Changes to a minibinder against RNA polymerase subunit Rpo5

The starting design is a helical minibinder of 80 residues, modelled against DNA-directed RNA polymerase subunit Rpo5.

Starting design: GFFEDVMRNLRYMLRRYRGFMNEAQLTAARLVEQAGRRGNREASRVLGHQFFESMLDIEELSEEDRARVIAMLKKIEAEQ

Target: MKFKLQDHMLVPKHEVLSKEEAEELLKILGIGKEQLPKIKADDPIAKEIGAKPGDIVKITRKSLTAGESVFYRLVV

Predicted structure:
């Protein structure tokens, strides 16, 4: 069975937020995008999903011990 | 309550592990503190989860403190 563990809940899902989603997120959080933790555009993860500088990436991690978690990072 | 638990654990982690945190983790900590000071429940939930999840990357975490972080994450996940 190939790559069964890669389909496992521990594999992070990465997605670029739309402009509207990013604006809504920042409004809800009460912050400017420059206050977010950063990920570089040349990071392998950013390249894989086609993220460009200025994008906000939503990273969803599933954990056997911590449940589901979401991270937001600004691409720079 | 929820806000107090988040802030108490944030301060605990900063007191004991600040020296092992990178810039992204320190940035996340300041955002959580800001959200708590402003009483922004949604920001505290989202940013708090992000911060505490990142603490699990610290090799120097004691077994007890790893359990503390996991317990805080479960509480945040249960918050509505």
């Amino acid at each position: 069975m190939k790559f069964k563990l890669q389909d496992h809940m521990l594999v992070p899902k990465h997605e670029v937020l739309s402009k509207e989603e990013a604006e809504e997120l920042l409004k809800i959080l009460g912050i400017g995008k420059e206050q977010l933790p950063k990920i570089k555009a040349d990071d392998p993860i950013a390249k894989e999903i086609g993220a460009k500088p200025g994008d906000i990436v939503k990273i969803t991690r599933k954990s056997l011990t911590a449940g589901e978690s979401v991270f937001y990072r600004l691409v720079v | 309550g929820f806000f107090e638990d988040v802030m108490r654990n944030l301060r605990y982690m900063l007191r004991r592990y600040r020296g092992f945190m990178n810039e992204a983790q320190l940035t996340a900590a300041r955002l959580v503190e800001q959200a708590g000071r402003r009483g922004n429940r949604e920001a505290s939930r989202v940013l708090g989860h992000q911060f505490f999840e990142s603490m699990l990357d610290i090799e120097e975490l004691s077994e007890e403190d790893r359990a503390r972080v996991i317990a805080m994450l479960k509480k945040i996940e249960a918050e509505q």

Residues belong to the binder unless marked as the target's. Helix 3 supplies most of the interface. At one end, E42, A43, V46 and L47 cover the target's hydrophobic I28 and L29. Further along, H49, Q50 and E53 lie across the target's strands, around its R61, S69, F71 and Y72. In helix 2, L31 rests on target I31 and Q35, while R38 and the nearby loop residue N40 hydrogen-bond to the target's backbone. E77 in helix 4 reaches target A66.

All structures and outcomes here are computed, so each verdict reflects a prediction about the interface and not a measured affinity.

1. What does L31Q in helix 2 do to the starting design? It reduces predicted binding. Leucine lies against target I31 and Q35, whereas the glutamine variant cannot be placed reliably on the target. A polar amide is probably a poor partner for the target's isoleucine. The starting sequence remains the working design.

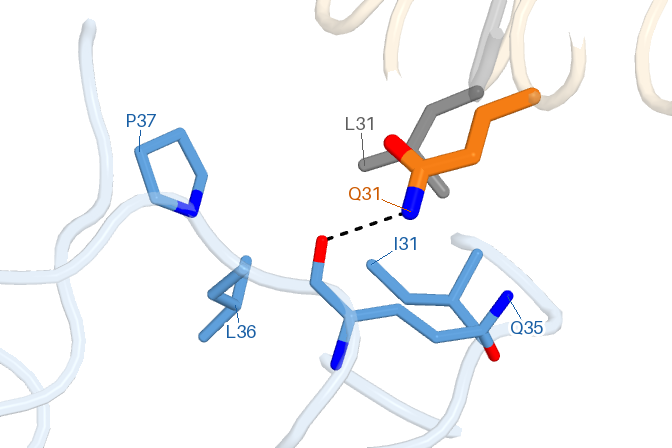
L31Q is shown beside target I31, Q35, L36 and P37, with the old side chain gray, the new one orange and the target's residues blue. Dashes in these pictures mark polar contacts in a single prediction; the text goes by what most predictions agree on, which may be fewer bonds.

2. How does the design fare with E33M in helix 2 and L47V in helix 3? It is less likely to bind, by the model, and the pair is dropped. E33 has no lasting contact, L47 touches target L29, and the variant's position is uncertain. The shorter valine might loosen that packing here, but the two changes cannot be judged separately.

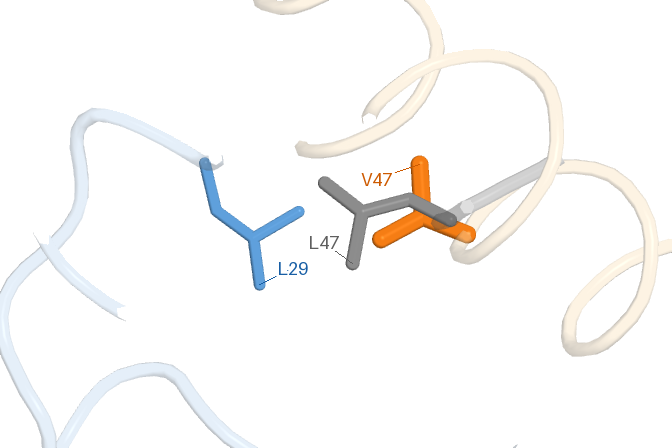
L47V is shown next to target L29.

3. What follows from L31K and R38S, both in helix 2? Predicted binding is reduced, and neither is kept. L31 covers target I31 and Q35, and R38 hydrogen-bonds to the backbone of target G30. Lysine brings charge to a partly hydrophobic spot, and serine may be too short for the bond, though there is no dependable model of the complex to confirm either explanation.

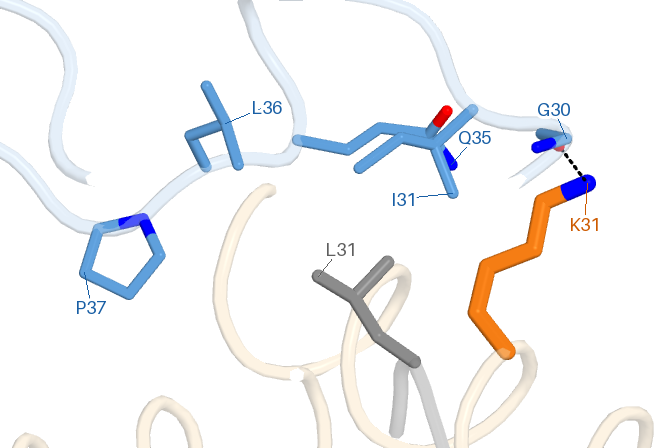
L31K is shown with target G30, I31, Q35, L36 and P37.

4. What happens with T27R in helix 2 and A43V in helix 3? The model rates binding less likely, so the working design stands. T27 only grazes target Q35, L36 and P37, while A43 sits against target L29. The variant has no clear placement. Both new side chains are larger, so crowding at either site is plausible.

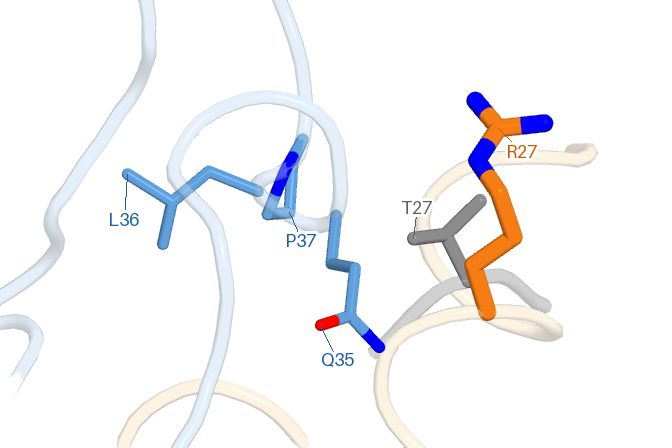
T27R is overlaid on the earlier design's pose near target Q35, L36 and P37.

5. What comes of pairing E33M with R38K in helix 2? Predicted binding is greatly improved, and this becomes the working design. Lysine keeps arginine's hydrogen bond to the backbone of target G30, and position 33 still has no stable contact. Further away, E53 gains a backbone hydrogen bond to target R61 and a hydrogen bond to target S69. The contacts at the changed positions do not explain so large a gain, and neither change can take sole credit.

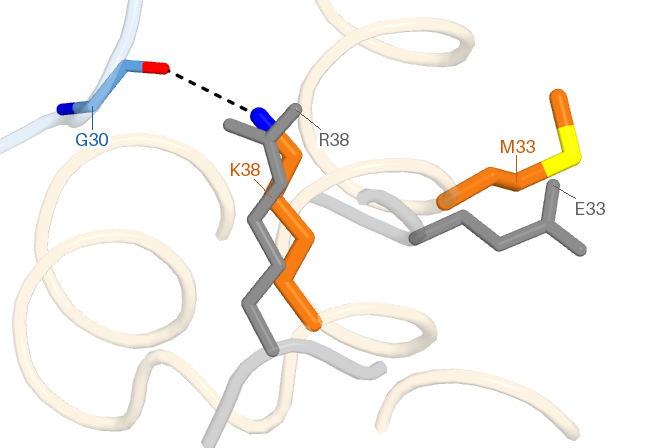
R38K and E33M are shown with target G30.

6. How do T27F in helix 2 and H49Y in helix 3 affect the new working design? They sharply reduce predicted binding and are discarded. T27 now rests on target P37 and H49 on target S69, but the model cannot settle on a position for the variant. Either larger ring may need more room than its site offers.

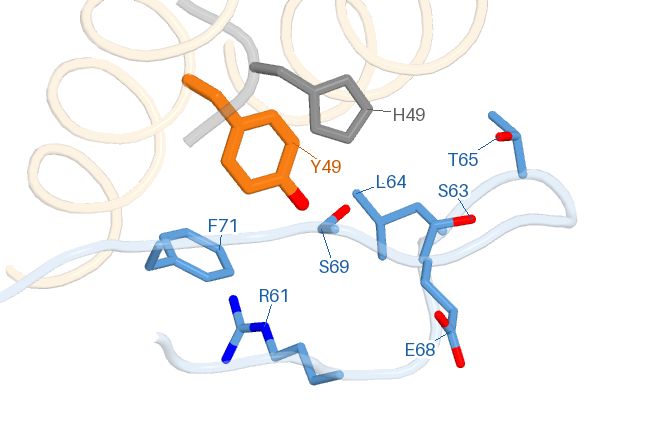
H49Y is shown among target residues including R61, S63, S69 and F71.

7. What is the effect of L47F in helix 3 with L73F in helix 4? Predicted binding is reduced, and both leucines stay. F47 reaches beyond target L29 to target I31 and L36, and F73 keeps the contact with target T65. N40 gains a hydrogen bond to the backbone of target L29, but L31 loses target I31, and E53 loses hydrogen bonds to target R61 and S63. The ring at 47 may win its contacts by displacing more useful ones.

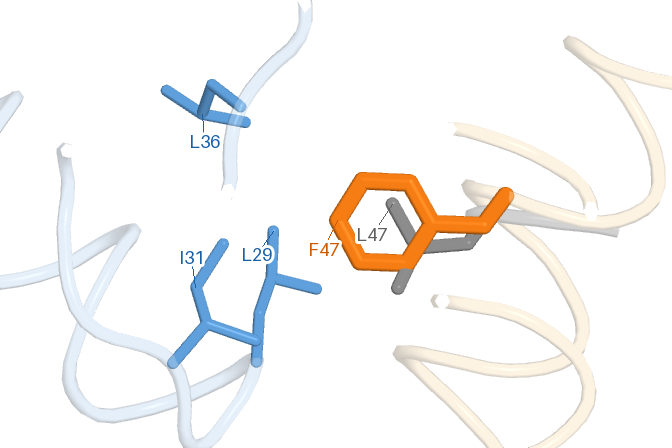
L47F is shown with target L29, I31 and L36.

8. Where do S54F and D57T, both in helix 3, leave the design? It is far less likely to bind, by the model, and is set aside. S54 just brushes target R61 and F71, while D57 forms a salt bridge with that arginine. No reliable arrangement emerges for the variant. Threonine lacks the charge for the bridge, and phenylalanine may crowd the same area.

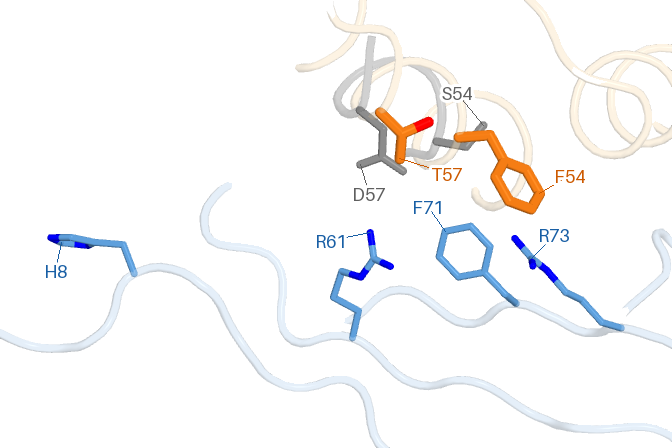
S54F and D57T are shown with target H8, R61, F71 and R73.

9. What if helix 2 carries T27A and K38Q? Predicted binding is greatly reduced, so the pair is not kept. Alanine gives up threonine's contact with target P37, and glutamine only skims target G30, where lysine makes a hydrogen bond. E53 also loses its backbone bond to target R61. Helix 2 seems to lose support at two points, though the share of each is unknown.

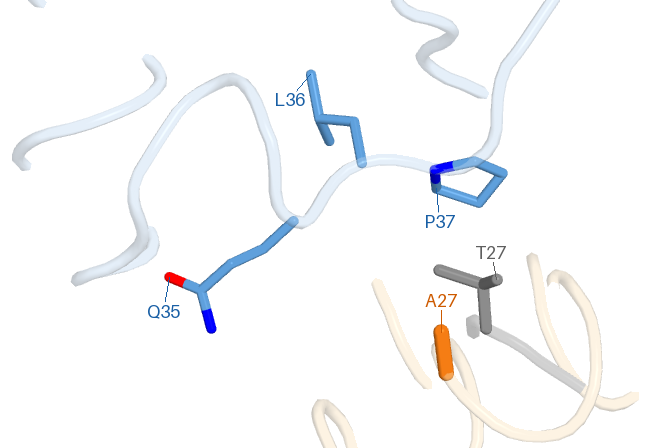
T27A is shown beside target Q35, L36 and P37.

10. How does N40H, in the loop between helices 2 and 3, turn out? This single change makes binding much less likely in the model, and asparagine stays. N40 hydrogen-bonds to the backbone of target I28, while the histidine variant has no trustworthy placement. Histidine can form hydrogen bonds too, so the loss probably reflects its shape or an effect on the turn.

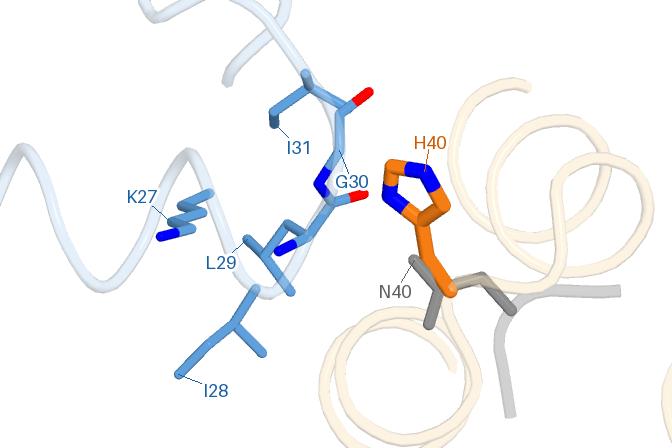
N40H is overlaid on the earlier design's pose beside target K27, I28, L29, G30 and I31.

11. What do S44M and L47V in helix 3 do together? They improve predicted binding, and both join the working design. Valine keeps the contact with target L29, position 44 has no consistent contact before or after, and E53 loses its hydrogen bond to target S69. These contacts do not explain the gain. L47V also appears in design 2, with the opposite outcome, so the accompanying residues seem to matter.

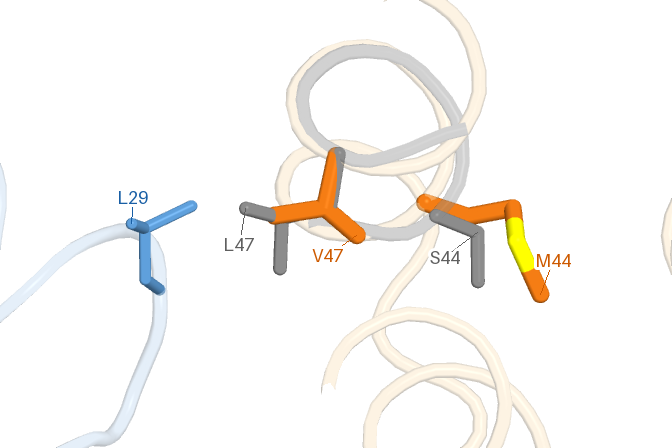
L47V and S44M are shown with target L29.

12. What results from E42R and L56E, at opposite ends of helix 3? Predicted binding is reduced, and the working design stays as it is. Arginine lies on target I28 as glutamate does, and E56 meets target L64 more fully than leucine does. The contacts offer no clear cause. Reversing the charge at 42, or placing a charge beside the target's leucine, could carry a cost.

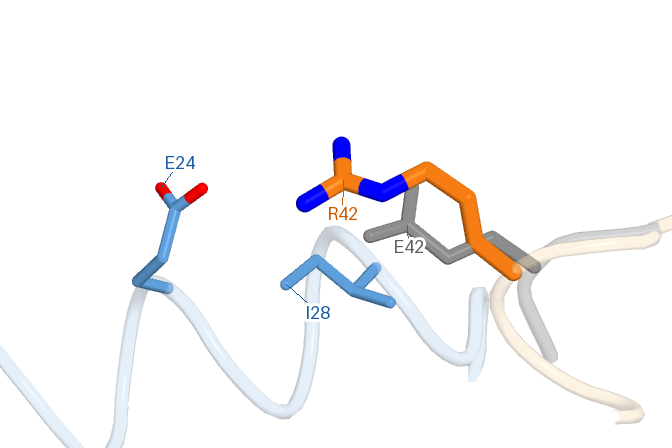
E42R is shown with target E24 and I28.

13. How does the design respond to V47W in helix 3 and E77F in helix 4? Binding becomes far less likely, by the model, and both are dropped. Tryptophan spreads from target L29 onto target I31, L36 and P37, while L31 loses target I31, as in design 7. F77 still touches target A66 but gives up the packing and hydrogen bond with target T65. New hydrogen bonds form to target L29 and S69, yet E53 loses its backbone bond to target R61. Bulk at 47 and lost polarity at 77 may both contribute.

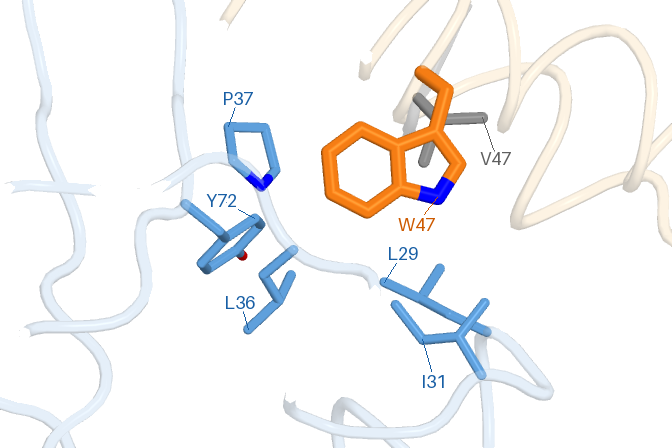
V47W is shown with target L29, I31, L36, P37 and Y72.

14. What about L31E in helix 2 with E77P in helix 4? Predicted binding is strongly reduced, and neither is carried forward. L31 lies on target I31 and Q35, and E77 bonds to target T65 and touches target A66. The variant cannot be positioned with confidence. Glutamate is the third polar replacement at 31 in a design that fares worse, although proline could also disrupt helix 4.

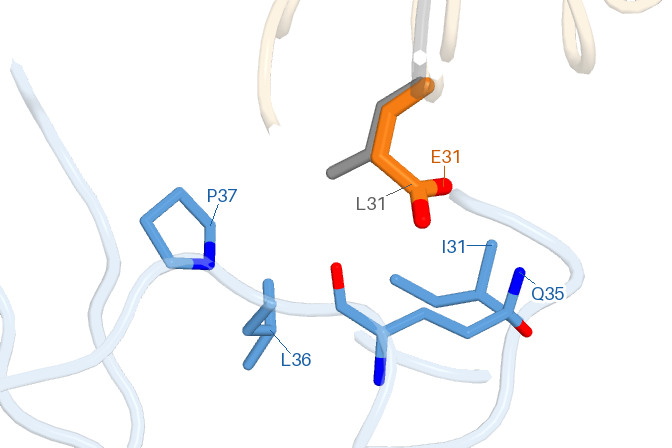
L31E is overlaid on the earlier design's pose near target I31, Q35, L36 and P37.

15. What does A28Y in helix 2 do alone? Predicted binding is improved, making this the working design. Alanine scarcely reaches target P37, whereas tyrosine lies against both target P37 and F71. A24 also gains contact with that proline, and Q50 shifts its hydrogen bond from the backbone of target Y72 to that of target V70. L31 loses target Q35 and V46 loses target Y72, but filling the space beside two target rings appears to outweigh those losses.

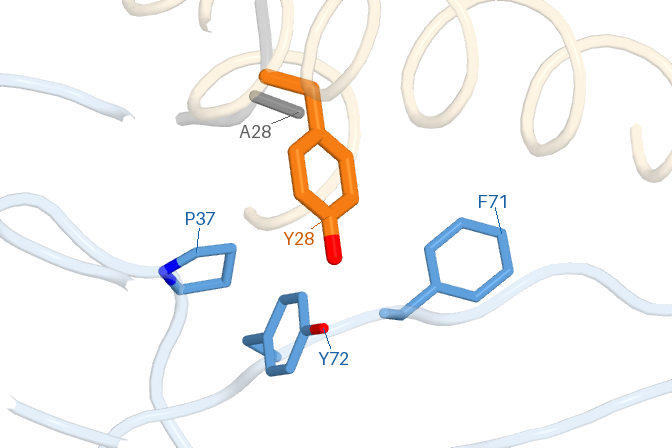
A28Y is shown with target P37, F71 and Y72.

16. How do A43K and E53N in helix 3 compare with the working design? They greatly reduce predicted binding and are not adopted. A43 sits on target L29, while E53 bonds to target R61 and S63 and lies over target S69 and F71. The variant's placement is unresolved. A long, charged lysine probably fits poorly against the leucine, and asparagine may fall short of glutamate's partners.

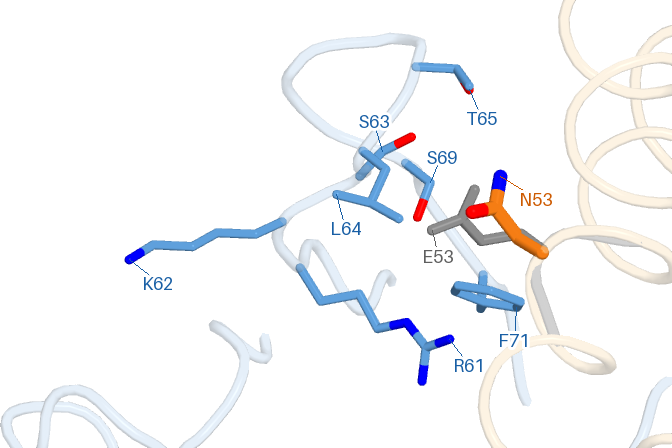
E53N is overlaid on the earlier design's pose among target residues including R61, S63, S69 and F71.

17. What happens when helix 3 takes Q50M and E53W? The design is less likely to bind, by the model, so the pair is left out. Methionine touches target V70, F71 and Y72 but loses glutamine's hydrogen bond. Tryptophan covers a broad patch and bonds to the backbone of target A66, giving up the bonds to target R61 and S63. Y28 and H49 gain hydrogen bonds, but L73 and K74 leave target T65, and E77 loses its bond there. The wider coverage apparently fails to repay these losses.

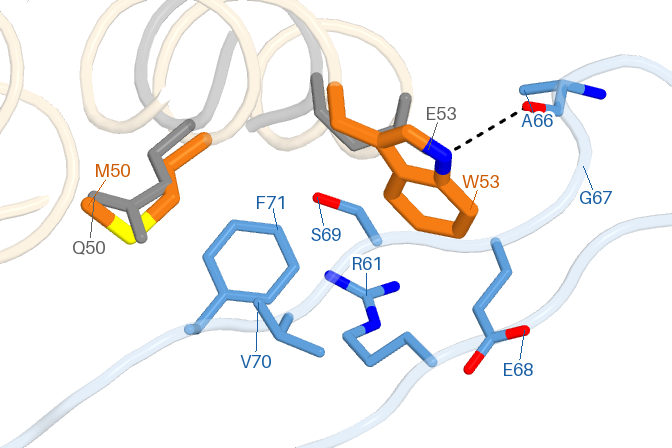
E53W and Q50M are shown with target residues including R61, A66, S69, V70 and F71.

18. What is the effect of E53S in helix 3? Predicted binding is reduced, and glutamate is retained. Serine bonds to target S69 and still touches target F71, but the bonds to target R61 and S63 disappear. E77 also loses its packing against target T65 and A66. This single change suggests that glutamate's reach, and perhaps its charge near the target's arginine, suits the site.

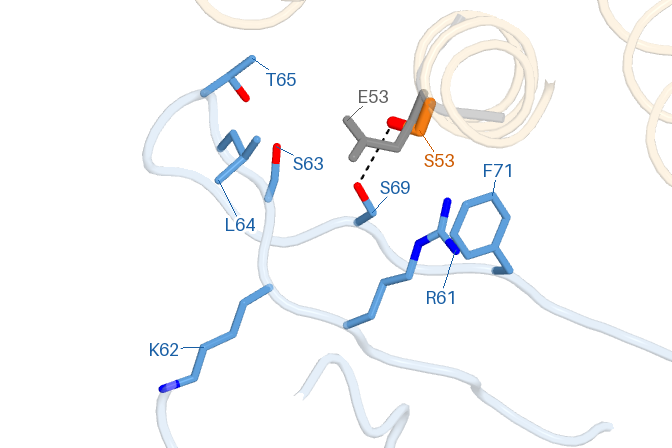
E53S is shown among target residues including R61, S63, S69 and F71.

The best design overall is design 15, which carries A28Y, E33M, R38K, S44M and L47V. Its predicted binding is greatly improved over the start, and its interface is modelled with confidence.

Final design: GFFEDVMRNLRYMLRRYRGFMNEAQLTYARLVMQAGRKGNREAMRVVGHQFFESMLDIEELSEEDRARVIAMLKKIEAEQ

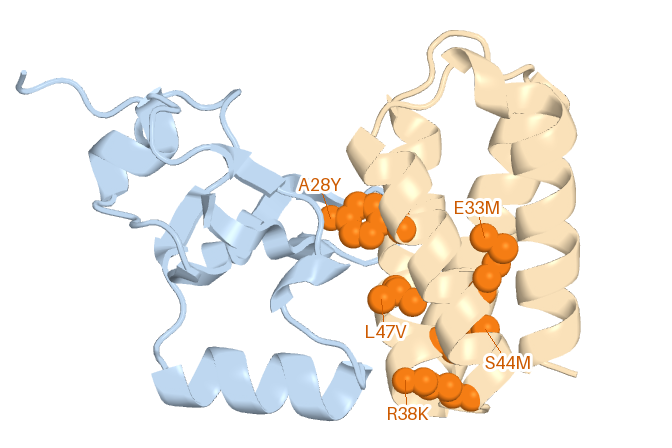
The final complex is shown with the target pale blue, the binder pale orange and the side chains that differ from the start as orange spheres.

Against this target, the predictions favor compact hydrophobic side chains around target L29 and I31, supplied by L31, A43, V46 and V47. They also favor a tyrosine at 28, where there appears to be room beside target P37 and F71, with threonine kept at 27. Single changes support L31 and Y28 directly. M33 and M44 arrive in favorable pairs but have no steady contact, so their roles remain uncertain.

Around that patch, the predictions favor polar side chains of the right reach. K38, N40 and Q50 bond to the target's backbone, E53 and D57 serve the area around target R61 and S63, and E77 bonds to target T65. The evidence is most direct for N40 and E53, each changed alone.

The predictions disfavor polar residues at 31, histidine at 40 and serine at 53. On the weaker evidence of paired changes, they also disfavor larger residues at 27 and 43, aromatic rings at 47, and removal of the acids at 57 and 77. Added bulk is favored where it seems to fill open space while leaving the surrounding hydrogen bonds largely in place.